Biochemist: The target is the Flp pilus assembly protein TadD from Sphingomonas pseudosanguinis, possibly a single domain of it: MIRLEKDWPRMLAICTRAQEDAGIAEPGIKSVQQGAALRCQGYALIELHRYDEAEARYRAALALDPKDAKAQNELRYISEQRAKAKEGSPTS

The starting antibody Fv is: VH: EVQLQESGPGLVQPSQSLSITCTVSGFSIRRNFVHWVRQSPGKGLEWLGVILVEDIVNYNAAFISRLSISKDNSKSQVFFKMNSLQTNDTAIYFCVRLDLFHEPVVYWGQGTLVTVSA VL: DVLMTQTPLSLPVSLGDQASISCRSSQTLLDDGIFDDLEWYLQKPGQSPKLLIYKASKRASGVPDRFSGSGSGTDFTLKISRVEAADLGVYYCFQSFQTPYTFGGGTKLEIK

In silico complex, binder last:
Amino acid sequence: MIRLEKDWPRMLAICTRAQEDAGIAEPGIKSVQQGAALRCQGYALIELHRYDEAEARYRAALALDPKDAKAQNELRYISEQRAKAKEGSPTS
Amino acid sequence: EVQLQESGPGLVQPSQSLSITCTVSGFSIRRNFVHWVRQSPGKGLEWLGVILVEDIVNYNAAFISRLSISKDNSKSQVFFKMNSLQTNDTAIYFCVRLDLFHEPVVYWGQGTLVTVSA
Amino acid sequence: DVLMTQTPLSLPVSLGDQASISCRSSQTLLDDGIFDDLEWYLQKPGQSPKLLIYKASKRASGVPDRFSGSGSGTDFTLKISRVEAADLGVYYCFQSFQTPYTFGGGTKLEIK
Repeated sequence: MIRLEKDWPRMLAICTRAQEDAGIAEPGIKSVQQGAALRCQGYALIELHRYDEAEARYRAALALDPKDAKAQNELRYISEQRAKAKEGSPTS
Repeated sequence: EVQLQESGPGLVQPSQSLSITCTVSGFSIRRNFVHWVRQSPGKGLEWLGVILVEDIVNYNAAFISRLSISKDNSKSQVFFKMNSLQTNDTAIYFCVRLDLFHEPVVYWGQGTLVTVSA
Repeated sequence: DVLMTQTPLSLPVSLGDQASISCRSSQTLLDDGIFDDLEWYLQKPGQSPKLLIYKASKRASGVPDRFSGSGSGTDFTLKISRVEAADLGVYYCFQSFQTPYTFGGGTKLEIK
């Protein structure tokens, strides 16, 4: 099976489909599958440098489960990447 | 530079409580997580829990009835308290920064040996 | 809880040999369809564990390329292609897929 980790637009599409599929799962499974799909979308969006969209996905995962440590970790990573980008900008 | 340092009692008698303080530097515990792991000869490495943002704690269910984790952001300290110790709680206790998702950030403290004996 | 079964418990080798360590999980560690939440640590005597491999196959910073991780789902392998004396210690696999996070029982790499 070809790994998808370098085809981020395709990965984002696959994970978006997975979120839709999770939405019709049994209630006990739905929350877990939706969280995983949201984190997958967020990861692809980070790799595409689409940080605002990635943040939205990870915050949605936290709304499903406030104990989602992976989502919280990626939000900190996004914040760090935004700070790095600001350091490289002219000061106003 | 990131450092974590555990400070504990060394020796504890059976049925007593254990308190360990993890003092960190090089990162903020307000926005970063601290995990607790112990290592014993009989059970190897065991993950005990993690304190998240907003003081949310995710405990290992096997320990939840006797374990409490808290923190003081202004002191950069995380507190580990475990009640009703027995001899099989003898272990090295570690606090750990463990961020594994996008890029790993992993720092273990040196560990503190806690011996439970009569 | 996710059970992590690690084999062998002890692995004696000669310097320069290839070493192979197995880790099996009681359920899939494949998170989000992309990565396995499986890590490998080395603990040398008197030291805290050090991260070697994350996401089943990615080497942590500063880890020599003679270390490689492979596998997916429930079956994972750590290989060391030319064992050096500095590789002595206990190797642990670790799952970060779901809480409680759990470690394998360890594999002691010993040089004959």

How does it sit?

Structural biologist: Mainly against helices. I number each chain sequentially and mark antibody residues VH or VL; unmarked residues are the target's. VH Phe101 and His102, in CDR-H3, lie against Tyr43 and Glu74, while CDR-H1 and CDR-H2 cover parts of the stretch from Pro66 to Arg76. Aspartates in CDR-L1 pair with Arg39 and Lys70. Every structure and outcome here is computed, with no experimental confirmation.

Biochemist: How would binding shift with VH L98G plus VL F35L and S96G?

Structural biologist: It would likely weaken. In the parent sequence, our best so far, VH Leu98 grazes Asn73, VL Phe35 rests against Glu5 and Tyr43, and the VL Ser96 backbone bonds to Lys70. Glycines may loosen the loops, but this design cannot be placed reliably, so the cause is unclear.

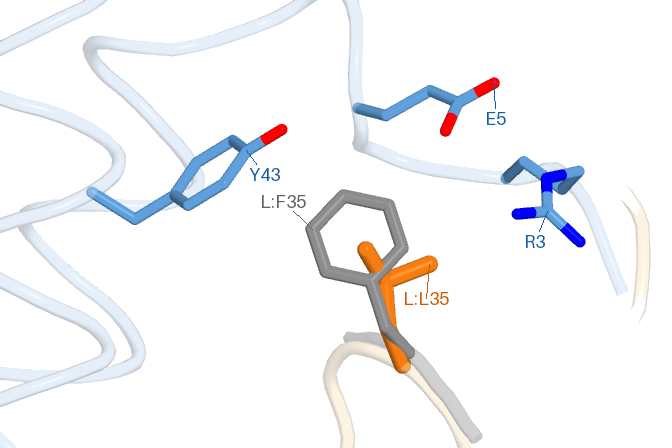
VL F35L, overlaid on the earlier pose near Arg3, Glu5 and Tyr43, with the old side chain gray, the new orange and target residues blue. Throughout, dashed lines are the polar contacts of just the one model drawn; a bond that most other predictions lack is treated as absent in the text.

Biochemist: Is the VH V53I design predicted to bind more strongly?

Structural biologist: No, it appears comparable. Valine lies against Gln72, and isoleucine hydrogen-bonds to it through the backbone, which needs no extra methyl group. Valine stays.

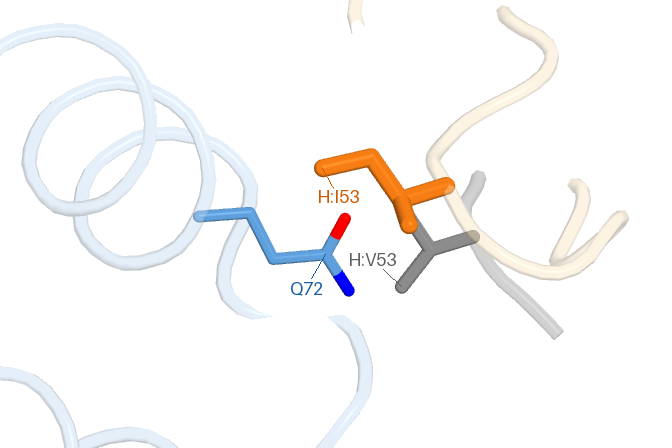
VH V53I beside Gln72.

Biochemist: Say whether VH N58T with VL I34Y raises predicted binding.

Structural biologist: It doesn't; it lowers it. VH Asn58 only brushes Lys67, whereas VL Ile34 nestles against Met11 and Cys40. Tyrosine may be too bulky there, though with paired mutations and an uncertain pose, that is conjecture.

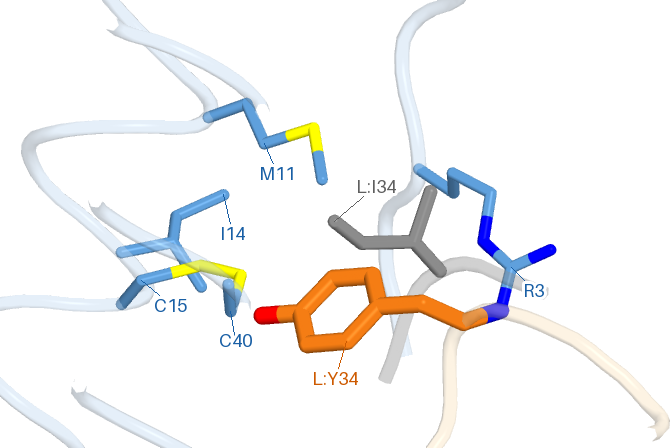
VL I34Y near Arg3, Met11 and Cys40.

Biochemist: What would VH L52M and N58L with VL K58R do to binding?

Structural biologist: It would likely weaken sharply. VH Leu52 sits against Lys67 and Ala69, while VH Asn58 and VL Lys58 merely skim Lys67 and Glu5, respectively. No dependable pose emerges, so contacts cannot explain the drop.

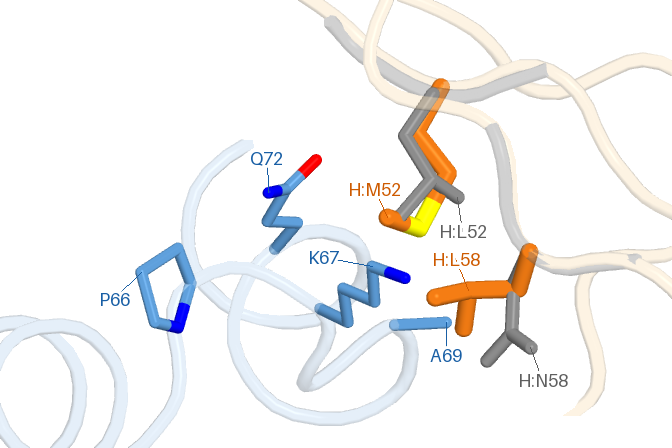
VH L52M and N58L, overlaid on the earlier pose near Pro66, Lys67, Ala69 and Gln72.

Biochemist: Is a design with VH R30T, N32Y and F101H expected to bind more strongly?

Structural biologist: Yes, it appears to, and it becomes the parent sequence. VH Asn32 hydrogen-bonds to Arg76; the longer tyrosine leans on that arginine and reaches Glu80. VH His101 keeps phenylalanine's contact with Glu74 but trades Tyr43 and Lys70 for Asn73 and Tyr77. VH position 30 makes no lasting contact either way. The credit cannot be divided.

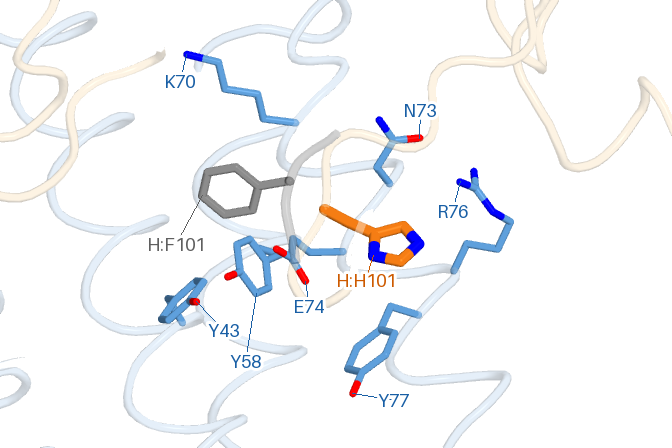
VH F101H among Tyr43, Lys70, Asn73, Glu74 and Tyr77.

Biochemist: Say whether VH N58D, H101Y and H102R raise predicted binding.

Structural biologist: They do, and all carry forward. VH His102 already hydrogen-bonds to Glu47, but arginine forms salt bridges with both Glu47 and Glu74 while lying along Tyr43, Ile46 and Tyr77. VH Tyr101 returns to Tyr43 and Lys70 and bonds to the Arg39 backbone. VH Asp58 newly meets Lys67. Better charge matching plausibly helps, though no mutation is isolated.

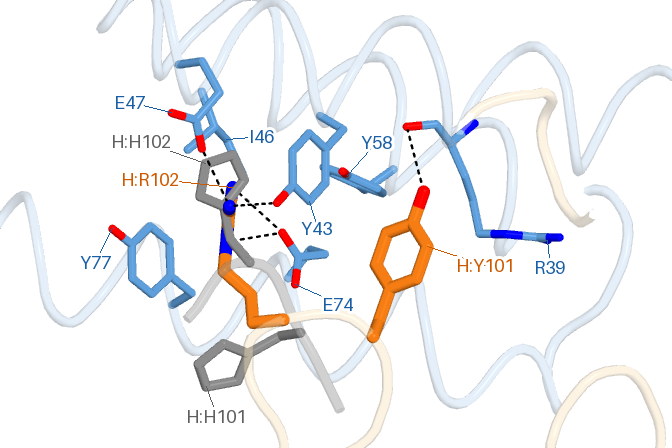
VH H102R and H101Y with Arg39, Tyr43, Glu47 and Glu74.

Biochemist: How would binding respond to VH Y32F with VL S96L?

Structural biologist: It would probably not shift, so neither is kept. VH Phe32 loses the hydrogen bonds to Arg76 and Glu80 but still lies against Arg76, suggesting the hydroxyl is dispensable. VL Leu96 retains serine's backbone bond to Lys70.

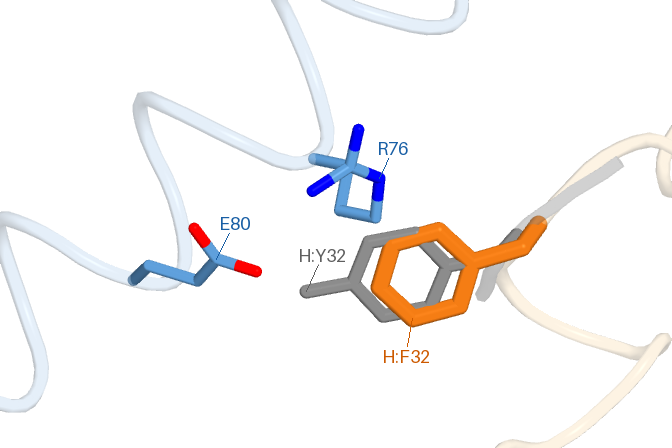
VH Y32F beside Arg76 and Glu80.

Biochemist: Does the prediction show stronger binding with VH F33L and E103D?

Structural biologist: Yes, it appears stronger, giving a new parent sequence. VH Leu33 keeps phenylalanine's contacts with Ala69 and Gln72 but leaves Asn73, and VH position 103 has no persistent contact before or after. A smaller side chain might fit more comfortably, but the contacts don't explain the gain.

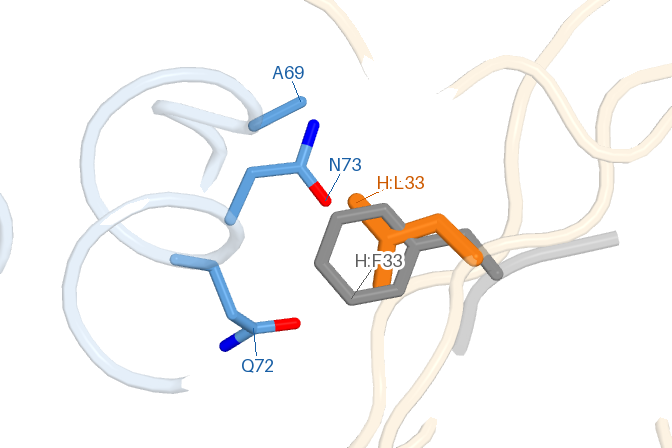
VH F33L beside Ala69, Gln72 and Asn73.

Biochemist: Say whether VL L30T with G33P raises predicted binding.

Structural biologist: It doesn't; binding is flat. VL Thr30 gives up leucine's faint touch on Met1. VL Pro33 reaches Met11 and Tyr43, where glycine makes no regular contact, and VL Asp36 pairs with Arg3. These additions bring no net benefit, and the parent sequence stands.

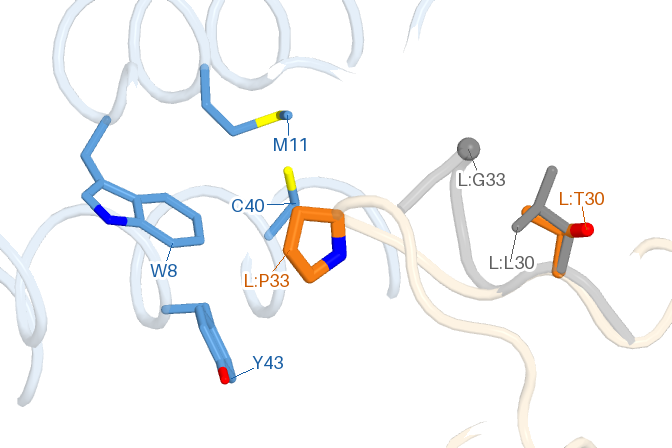
VL G33P and L30T near Trp8, Met11, Cys40 and Tyr43, with the old binder overlaid on the new pose.

Biochemist: Where would VH Y32I, L98N and Y101W take binding?

Structural biologist: It would likely fall a long way. VH Trp101 still touches Arg39, Tyr43 and Lys70, but lacks tyrosine's Glu74 contact and bond to the Arg39 backbone. VH Ile32 loses Glu80, and VH Asn98 drifts from Asn73. Since VH Phe32 loses Glu80 without apparent cost, I suspect the bulky tryptophan or the polar substitution at VH 98.

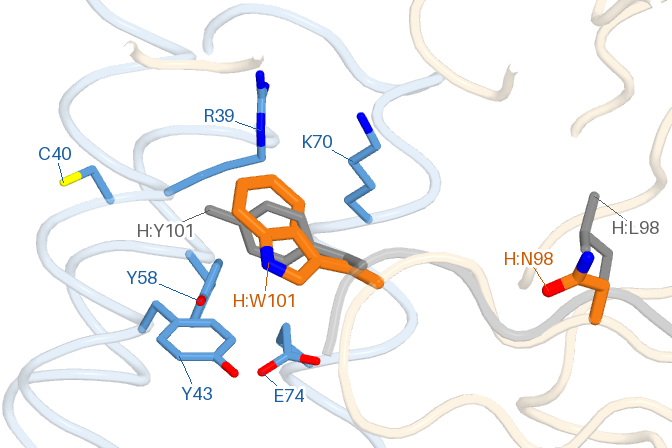
VH Y101W and L98N, with Arg39, Tyr43, Lys70 and Glu74.

Biochemist: Is the VH R31T design predicted to bind more strongly?

Structural biologist: No, it looks much the same, and arginine stays. Its salt bridge to Glu80 gives way to threonine's glancing contact with Arg76. That ion pair is probably worth little, as is common where water competes.

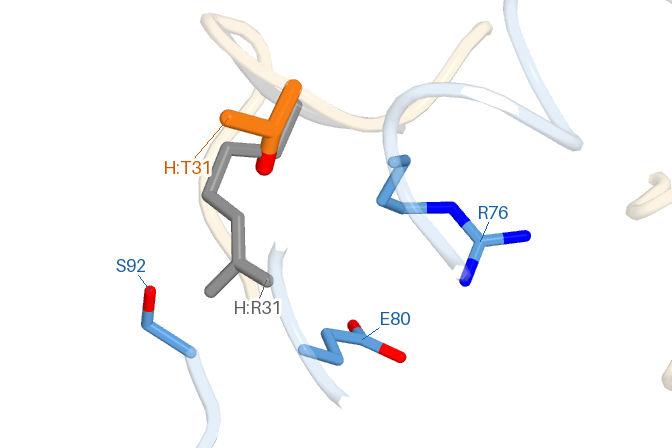
VH R31T near Arg76 and Glu80.

Biochemist: Say whether VL L30Q, G33T and D36K raise predicted binding.

Structural biologist: They don't; it stays level, and none is kept. None of the new residues engages the target consistently, and of the old ones only VL Leu30 grazes Met1. Nearby, VL Asp31 loses its salt bridges to Arg39 and Lys70 with no net penalty.

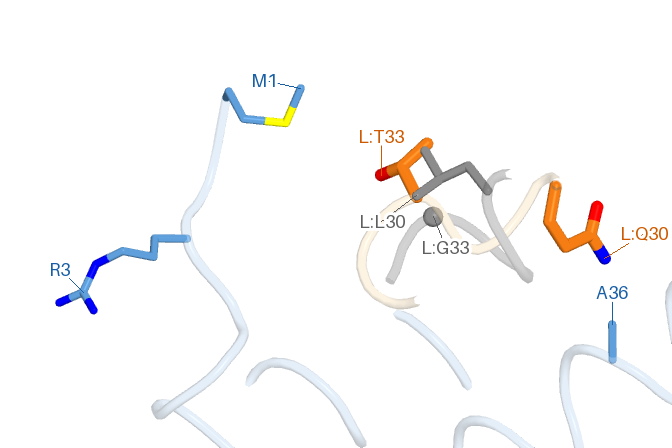
VL L30Q and G33T near Met1, Arg3 and Ala36.

Biochemist: How would binding shift with VL D31Q alone?

Structural biologist: It would probably strengthen, and this becomes the parent sequence. Glutamine replaces the salt bridges to Arg39 and Lys70 with a hydrogen bond and close contact to Lys70, while VL Asp36 gains a salt bridge to Arg3. With VL Asp32, Asp36 and Asp37 nearby, removing a charge may ease repulsion and let the loop settle.

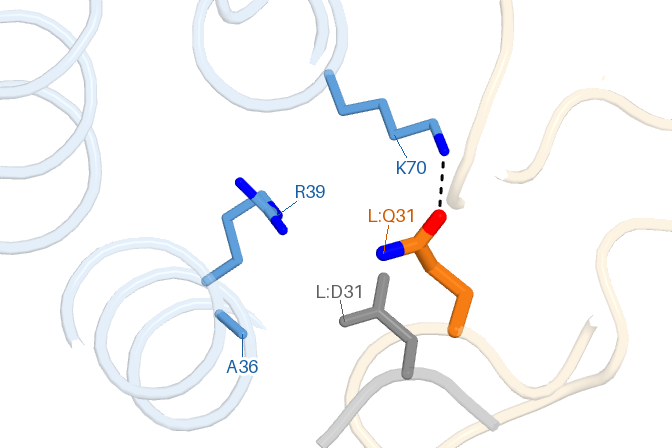
VL D31Q with Ala36, Arg39 and Lys70.

Biochemist: Is a design with VH L52F and R102I plus VL G33T expected to bind more strongly?

Structural biologist: No, it appears far weaker. VH Ile102 still touches Tyr43 and Ile46 but cannot form arginine's salt bridges to Glu47 and Glu74, my leading suspect. However, VL Thr33 also loses the backbone bond that glycine now makes with Leu4, and VH Phe52 adds Asp68 and Ala69 to leucine's contacts, possibly crowding them.

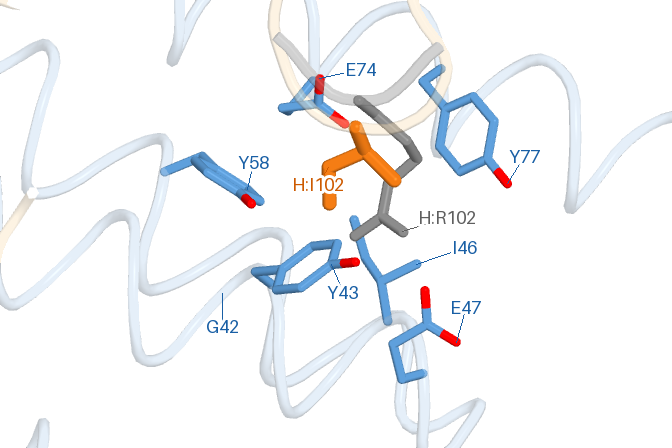
VH R102I among Tyr43, Ile46, Glu47, Glu74 and Tyr77.

Biochemist: Say whether VH Y32Q and D99Q with VL F35D raise predicted binding.

Structural biologist: They don't; it is about unchanged, so the parent sequence holds. VH Gln32 drops Glu80 but stays against Arg76, and VH Gln99 replaces aspartate's salt bridge to Arg76 with a hydrogen bond. VL position 35 exchanges ring contact with Tyr43 for a salt bridge to Lys6. Gains and losses may cancel.

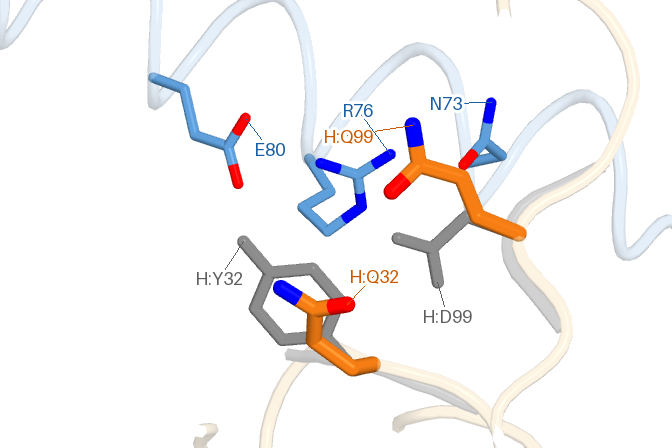
VH Y32Q and D99Q near Asn73, Arg76 and Glu80.

Biochemist: What would VL D36K alone do to binding?

Structural biologist: It would likely weaken it, so aspartate stays. The salt bridge to Arg3 disappears, lysine finds no stable partner, and VL Leu30 and Gln31 lose contacts with Arg3 and Lys70. The earlier design containing this mutation holds level, perhaps because its parent sequence has no such bridge to lose.

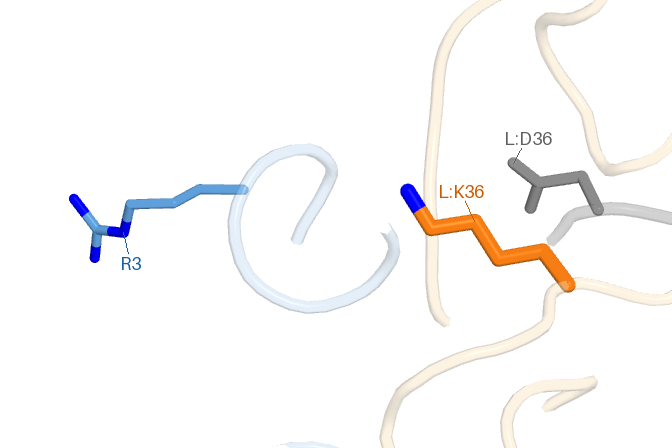
VL D36K near Arg3.

Biochemist: Which design comes out best overall?

Structural biologist: The one carrying VH R30T, N32Y, F33L, N58D, F101Y, H102R and E103D with VL D31Q. It has a confidently modelled interface and is predicted to bind far better than the start.

Its sequence is: VH: EVQLQESGPGLVQPSQSLSITCTVSGFSITRYLVHWVRQSPGKGLEWLGVILVEDIVDYNAAFISRLSISKDNSKSQVFFKMNSLQTNDTAIYFCVRLDLYRDPVVYWGQGTLVTVSA VL: DVLMTQTPLSLPVSLGDQASISCRSSQTLLQDGIFDDLEWYLQKPGQSPKLLIYKASKRASGVPDRFSGSGSGTDFTLKISRVEAADLGVYYCFQSFQTPYTFGGGTKLEIK

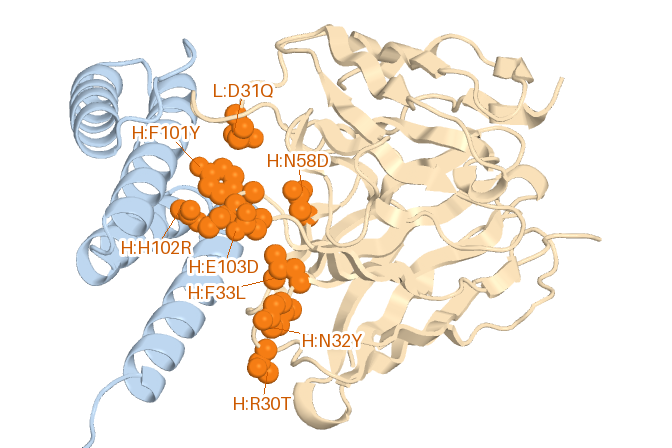
The whole final complex, with the target pale blue, the binder pale orange and side chains that differ from the start as orange spheres.

Biochemist: So what does this target want from a binder?

Structural biologist: The predictions favor a CDR-H3 with arginine at VH 102, bridging Glu47 and Glu74, and tyrosine at VH 101, between Tyr43 and Lys70. Around these they favor medium-sized aliphatic residues: leucines at VH 33 and 52 near Gln72, and isoleucine at VL 34 against Met11 and Cys40. Most of these preferences rest on combined mutations.

Single mutations give clearer support for neutral glutamine at VL 31 and, alongside it, aspartate at VL 36 facing Arg3. Lys70 also engages VL Asp37 and the CDR-L3 backbone. Arg76 accepts varied neighbors at VH 32, and bonds to Glu80 seem optional.

The predictions argue against lysine at VL 36 once the Arg3 bridge is present. More tentatively, they argue against losing the positive charge at VH 102, replacing VH Leu98 with glycine or asparagine, and adding bulk at VH 52, VH 101 or VL 34.